Student: The target is small ribosomal subunit protein uS9 from Elusimicrobiota: MGKNEAVRATGRRKNAIAQVRVLPKGEGKITVNAKPVEIYFNGLPHQVRDVRSPLEVIESAKGNDYVVKVIGGGISGQAGAARHAIARALVKVDEKNKKALKAAGFLTRDPRMVERKKSGQPKARKRFQYSKR

The starting antibody Fv, numbered sequentially along each chain, is: VH: EVQLQESGPSLVKPSQTLSLTCSVTGDSVTSRSWSWIRKFPGNKLEYMGYITSGGTTEYHPSLKSRISITRDTSKNQHYLQLSSVTTEDTATYYCANFHGEYWGEGTLVTVSA VL: DIVLTQSPATLSVTPGDSVSLSCRASQSVEKLLHWYQQKSHESPRLLIKYASQSVSGIPSRFSGSGSGTDFTLSINSVETEDFGMYFCQQLDLDSPTFGGGTKLEIK

Predicted structure:
């Protein structure tokens, strides 16, 4: 596979920047700064889930591997930037992915503009996920 | 408030290794990503490379064989090493955070026999 | 490497003039571009983040625009303290680069 054939995209969250390269014919593996995503985020499940979430919206995305570089911001911001980059890359892979990724809120830098349905459900679900202590 | 200060020799001989220290106060060296940048005579800036908050580095391709950026979290410092210097490496060297919000004062390094 | 071409190389103006400085990238950097000012014997100062985002403590006469490959720094009503070098920087994480600079000088 030629190096110019890889799909590339960027993502941002505040001061965090992410760049992704999509490697076709993969197994859904994600590396961040040369580490498996689970290792990079020190096993923190919230950040890992955020980065992986575009793959849960787009099942065909699990057929690729993702090489992500991140810089700036804190860990939460970097996870958001990485999610944003992967989502934008998936749109470049197939424009048909745009509708689902947009509906999930993954194509914006600031996800605060949540759909009416998600404002009720996401708050309860996200609060349960992030505050399970 | 974040403050950065470069330190190291002002004169280095050709073929030697240039070693500079950036001391960080007002923040942890692991809480941000840090850059080394140099300014040549003639007002040209070159981005040399960065070290991320997690310790991953990236270097300008033209310097990749000669450059090393490291850090010491206990001293709250990060470092530049540039080996095999020539007179073309004469420049003012700056440390900064990645987004360029904070810069050191810069230190002039002259490479001369 | 992404090459940033700044033009003009030198711009001579009278205080009170409004000016625009150009930065063009050899390939798209989207909005990942910062602008800096550097006066003689000083460190660079960040003026604009992400092509157009204001920076705390920077006078409002400085503004940025553009996306992709064409970017502009605008200075509305140049003041005497504004003379010096201006650089753009693109933030590709593989190899960030600076433009060659524009010197803003008094006419």
């Amino acid at each position: 596979m030629g190096k110019n054939e890889a799909v590339r995209a960027t993502g941002r969250r505040k001061n965090a920047i992410a760049q992704v390269r999509v490697l076709p014919k993969g197994e859904g593996k994600i590396t961040v700064n040369a580490k498996p995503v689970e290792i990079y985020f020190n096993g923190l499940p919230h950040q890992v889930r955020d980065v992986r979430s575009p793959l849960e919206v787009i099942e065909s995305a699990k057929g690729n591997d993702y090489v992500v570089k991140v810089i700036g911001g804190g860990i939460s911001g970097q996870a958001g930037a990485a999610r944003h980059a992967i989502a934008r890359a998936l749109v470049k892979v197939d424009e048909k992915n745009k509708k689902a990724l947009k509906a999930a809120g993954f194509l914006t830098r600031d996800p605060r503009m949540v759909e009416r349905k998600k404002s009720g459900q996401p708050k309860a679900r996200k609060r349960f996920q992030y505050s399970k202590r | 408030e974040v403050q950065l200060q470069e330190s190291g020799p002002s004169l280095v001989k050709p073929s030697q290794t240039l070693s500079l220290t950036c001391s960080v106060t007002g923040d942890s060296v692991t809480s941000r990503s840090w850059s080394w940048i140099r300014k040549f005579p003639g007002n040209k800036l070159e981005y040399m490379g960065y070290i991320t908050s997690g310790g991953t580095t990236e270097y300008h391709p033209s310097l990749k064989s000669r450059i090393s950026i490291t850090r010491d979290t206990s001293k709250n410092q990060h470092y530049l090493q540039l080996s095999s210097v020539t007179t073309e490496d004469t420049a003012t060297y700056y440390c900064a955070n990645f987004h360029g919000e904070y810069w050191g004062e810069g230190t002039l390094v002259t490479v001369s026999a | 490497d992404i090459v940033l071409t700044q033009s003009p190389a030198t711009l001579s103006v009278t205080p009170g003039d409004s000016v625009s400085l150009s930065c063009r990238a050899s390939q798209s950097v989207e909005k990942l571009l910062h602008w800096y000012q550097q006066k003689s014997h000083e460190s660079p100062r960040l003026l604009i983040k992400y092509a157009s985002q204001s920076v705390s403590g920077i006078p409002s006469r400085f503004s940025g625009s553009g996306s992709g490959t064409d970017f502009t720094l605008s200075i509305n009503s140049v003041e005497t303290e504004d003379f010096g070098m201006y650089f753009c920087q693109q933030l590709d994480l593989d190899s960030p680069t600076f433009g060659g600079g524009t010197k803003l000088e008094i006419k």

Tutor: All structures and binding changes here are computed predictions, not observations.

Student: The first round is VH Y50I. Briefly, what does it do to predicted binding?

Tutor: It impairs it greatly. VH Y50, in CDR-H2, rests against I71 on a target strand. With isoleucine, the antibody cannot be placed reliably. Both residues are hydrophobic, so the ring's reach or shape probably matters.

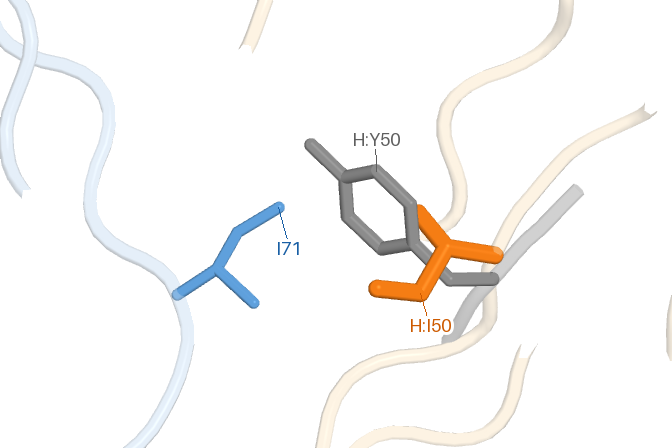
VH Y50I beside target I71, with the old side chain gray, the new one orange and target residues blue. Here and below, any dashes link polar atoms that lie close in one sampled model; only those that persist from model to model count as bonds in the text.

Student: Would VH S53G with VL D92Y be expected to raise or lower binding?

Tutor: Lower it sharply, leaving no trustworthy pose. VH S53 only grazes target Q78, whereas VL D92, in CDR-L3, forms a salt bridge with target R8 and a hydrogen bond with target Q19. Trading that acid for a bulky ring may be the problem, but the replacements aren't separated.

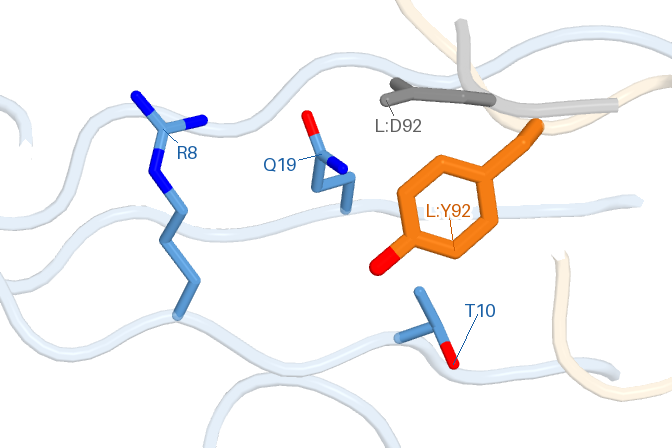
VL D92Y with target R8, T10 and Q19.

Student: Where does VH T56F fall: predicted stronger, weaker or unchanged?

Tutor: Stronger. In CDR-H2, threonine touches only target N33. Phenylalanine covers that loop residue and also reaches target A34 and K69, so its broad face probably buries more surface. It is carried forward.

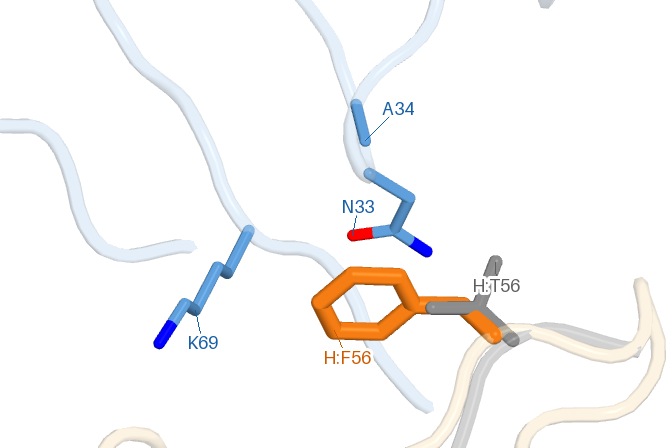
VH T56F with target N33, A34 and K69.

Student: True or false: compared with the best design so far, VH E58W with VL D92Q is predicted to favor binding.

Tutor: False; it strongly disfavors it. VH E58 pairs with target K69, while tryptophan finds no stable partner. VL Q92 keeps the hydrogen bond to target Q19 but loses the salt bridge to R8. Nearby, VL D94 also loses its bridge to target K69. Removing two acids facing a basic surface plausibly explains the drop, though their shares are unknown.

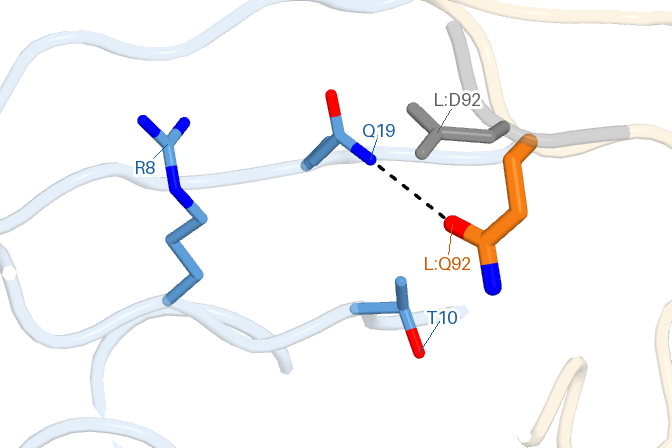
VL D92Q with target R8, T10 and Q19.

Student: What about VH S33D and predicted binding?

Tutor: It improves it. This CDR-H1 position stays against target I71, and aspartate adds a hydrogen bond to the backbone of loop residue G72. A carboxylate is a good acceptor, which probably helps anchor it. VH D33 joins VH F56.

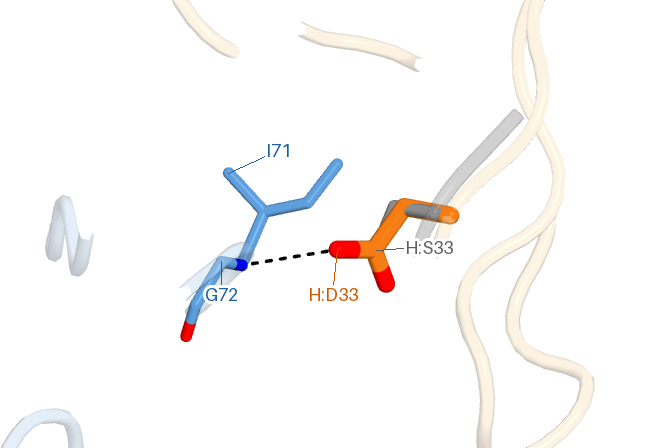
VH S33D with target I71 and G72.

Student: Should VL K31Y raise or lower expected binding?

Tutor: Neither; it stays about level. In CDR-L1, lysine brushes target R12 and tyrosine lies against it. The fuller contact brings no clear benefit, so lysine stays.

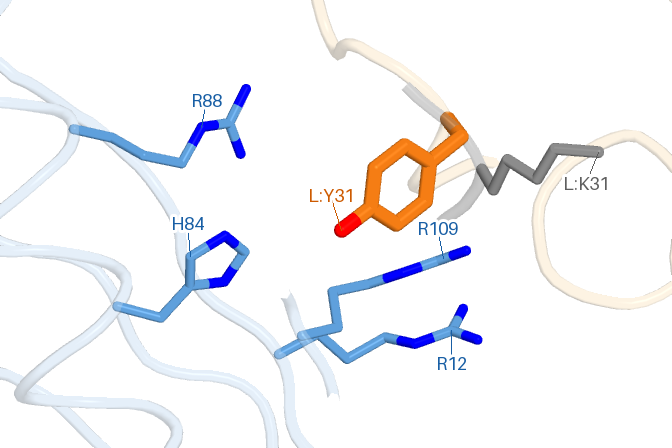
VL K31Y with target R12, H84, R88 and R109.

Student: How would you classify the prediction for VL Y50V with VL L93R?

Tutor: Much weaker, with no dependable pose. VL Y50, in CDR-L2, covers target R12 and I17. VL L93 nestles against target Q19, K69, V70 and I71, and its backbone hydrogen-bonds to Q19. Valine shortens one contact surface, while arginine brings positive charge near target K69. Either could be responsible.

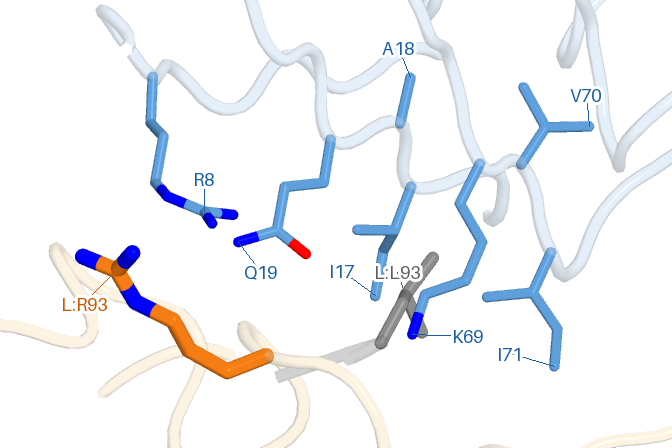
VL L93R with target R8, I17, A18, Q19, K69, V70 and I71.

Student: True or false: VH T52Y should favor binding in the model.

Tutor: False; it is far worse. Threonine, in CDR-H2, touches target I71. Tyrosine adds target N33 and V70, but VH F56 loses its contacts with target N33 and K69. The new ring seems to compete with its neighbor for space.

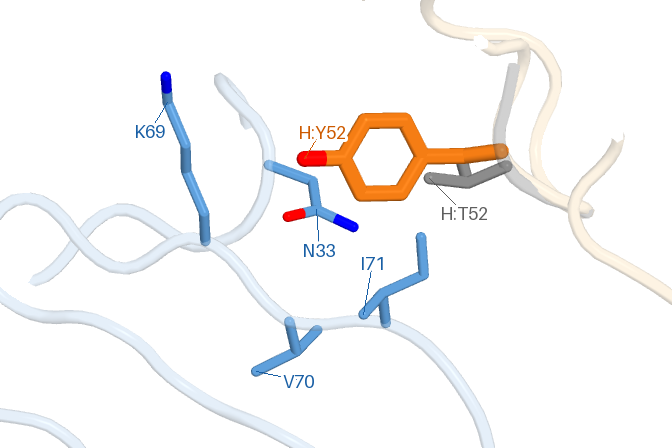
VH T52Y with target N33, K69, V70 and I71.

Student: In short, what is the predicted effect of VH T52E with VL L91Y?

Tutor: It impairs binding severely, and the pose becomes uncertain. VH T52 and VL L91, in CDR-L3, contact target I71 and I17 respectively. Putting a charge or a hydroxyl-bearing ring beside these isoleucines may be costly, but I can't single out either.

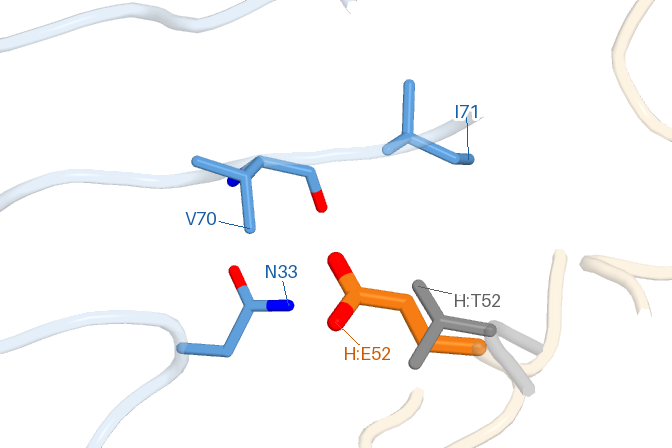
VH T52E, laid onto the earlier design's pose, with target N33, V70 and I71.

Student: Which way would VL L32D with VL D94N be expected to move binding?

Tutor: Far down. VL L32, in CDR-L1, lies across target T10, R12 and I17; aspartate trades that for a salt bridge to R12. VL D94 bridges to target R8 and K69 and hydrogen-bonds to Q19; asparagine makes only a hydrogen bond to K69. VL E30 also loses its bond to target T10. One new ion pair apparently cannot cover these losses.

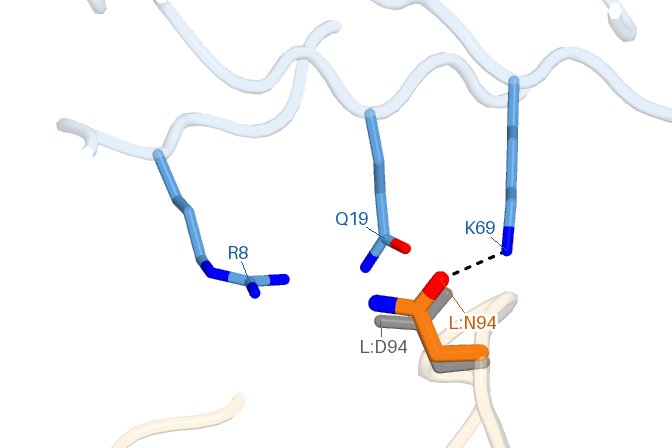
VL D94N with target R8, Q19 and K69.

Student: Is VL D94Q alone predicted to be stronger, weaker or unchanged?

Tutor: About unchanged, so it isn't kept. Like asparagine, glutamine gives up both salt bridges and hydrogen-bonds only to target K69, and VL E30 again lets go of target T10. The charge here seems dispensable, which points toward VL L32D as the previous round's problem, although the two amides aren't identical.

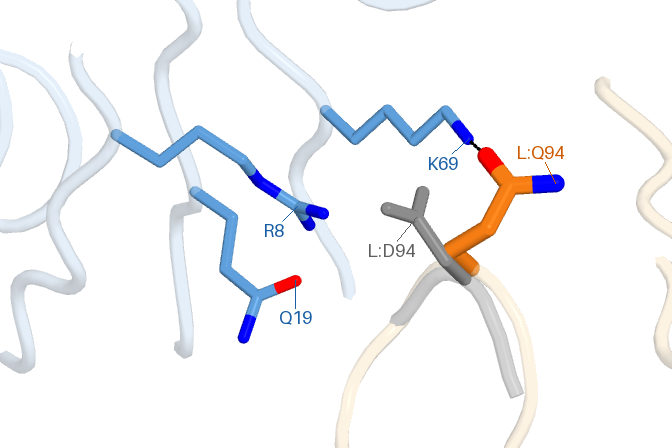
VL D94Q with target R8, Q19 and K69.

Student: True or false: VL L32F would favor predicted binding.

Tutor: False; it is essentially unaffected. Phenylalanine covers the same target T10, R12 and I17. VL Q53 gains a hydrogen bond to target R12, while VL E30 loses its bond to T10. Either hydrophobic side chain seems to serve, and leucine stays.

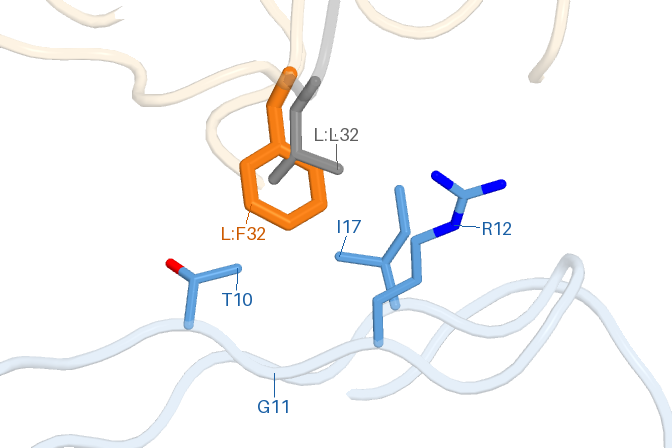
VL L32F with target T10, G11, R12 and I17.

Student: And VH Y50E with VL K31W, what happens to modelled binding?

Tutor: It suffers badly, and no reliable pose emerges. VH Y50 again loses the ring that meets target I71, while VL K31 has only a glancing contact with target R12 to give up. Earlier rounds make VH Y50E the likelier cause, though tryptophan isn't tested alone.

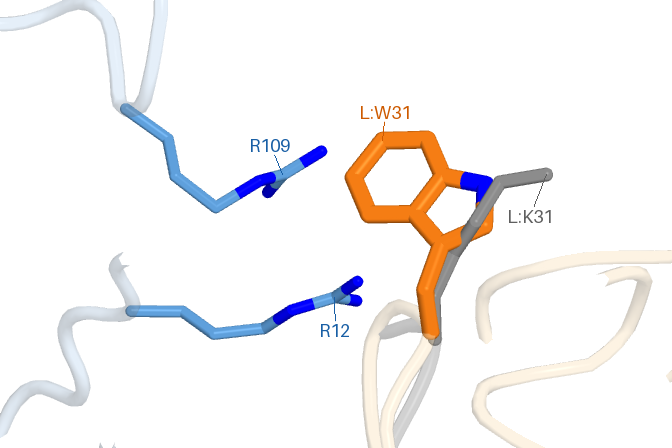
VL K31W, laid onto the earlier design's pose, with target R12 and R109.

Student: Would you expect VL L93Y to raise or lower binding?

Tutor: Lower it substantially. The pose shifts: tyrosine leaves leucine's place against target K69, V70 and I71 and lies on R8, A9 and Q19. Its backbone hydrogen bond moves from target Q19 to T10, and VL Y50 loses target R12. The site probably cannot accommodate a longer side chain.

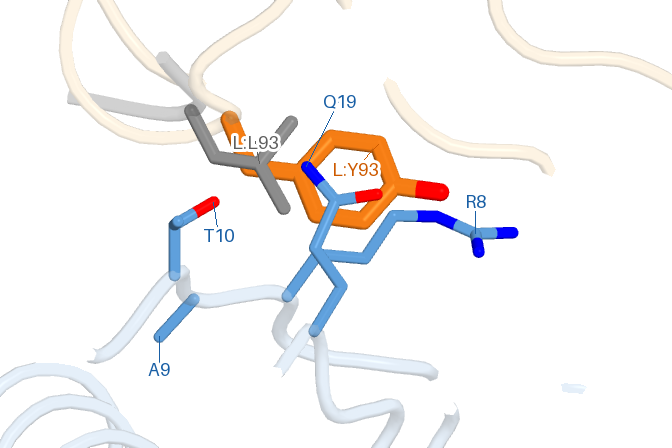
VL L93Y, with the old binder laid onto the new pose, beside target R8, A9, T10 and Q19.

Student: Where does the prediction put VL L91F with VL D94W: stronger, weaker or unchanged?

Tutor: Stronger, and both are kept. VL F91 preserves the contact with target I17. VL W94 replaces aspartate's polar bonds with a broad contact across target Q19, V20, R21, V67 and K69, though VL E30 loses its bond to target T10. Tryptophan suits valines and the long carbon stems of basic residues, but neither replacement can be credited alone.

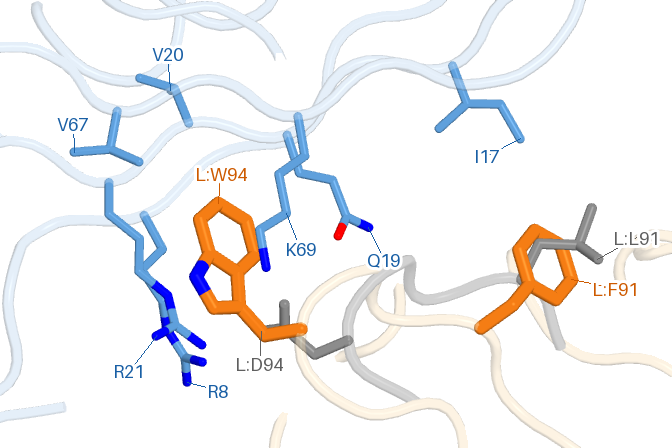
VL L91F and VL D94W with target R8, I17, Q19, V20, R21, V67 and K69.

Student: Which design is best overall?

Tutor: That one, carrying VH S33D, VH T56F, VL L91F and VL D94W. It has a confidently modelled interface and far better predicted binding than the start: VH: EVQLQESGPSLVKPSQTLSLTCSVTGDSVTSRDWSWIRKFPGNKLEYMGYITSGGFTEYHPSLKSRISITRDTSKNQHYLQLSSVTTEDTATYYCANFHGEYWGEGTLVTVSA VL: DIVLTQSPATLSVTPGDSVSLSCRASQSVEKLLHWYQQKSHESPRLLIKYASQSVSGIPSRFSGSGSGTDFTLSINSVETEDFGMYFCQQFDLWSPTFGGGTKLEIK

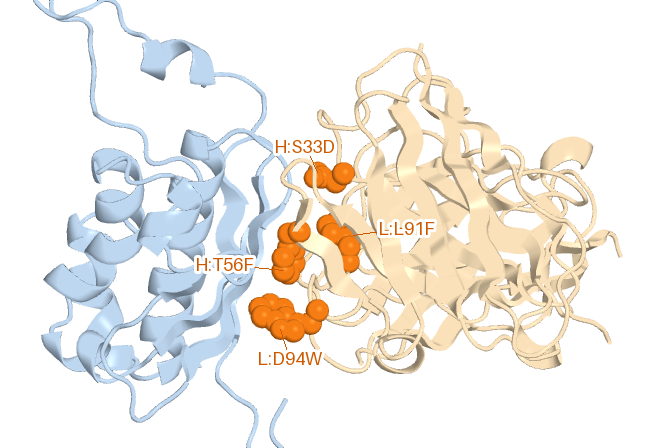
The final complex, with the target pale blue, the binder pale orange and the changed side chains as orange spheres.

Student: So what does this target want from a binder?

Tutor: The predictions favor close coverage of its exposed strands. Around target I71, that means an aromatic VH Y50, a compact VH T52, VH F98 and a snug VL L93, with VH D33 bonding to the G72 backbone. Over target T10, R12 and I17, they favor leucine or phenylalanine at VL 32, alongside VL Y50. Added rings suit VH 56 and, as a pair, VL 91 and 94. Acids remain opposite basic target residues: VH E58 with K69, VL E30 with R88, and VL D92, now with R21.

They disfavor losing the VH Y50 ring and enlarging VH 52 or VL 93. Charging the hydrophobic contacts or removing the acids at VH 58 and VL 92 also looks risky, though that evidence comes only from paired replacements.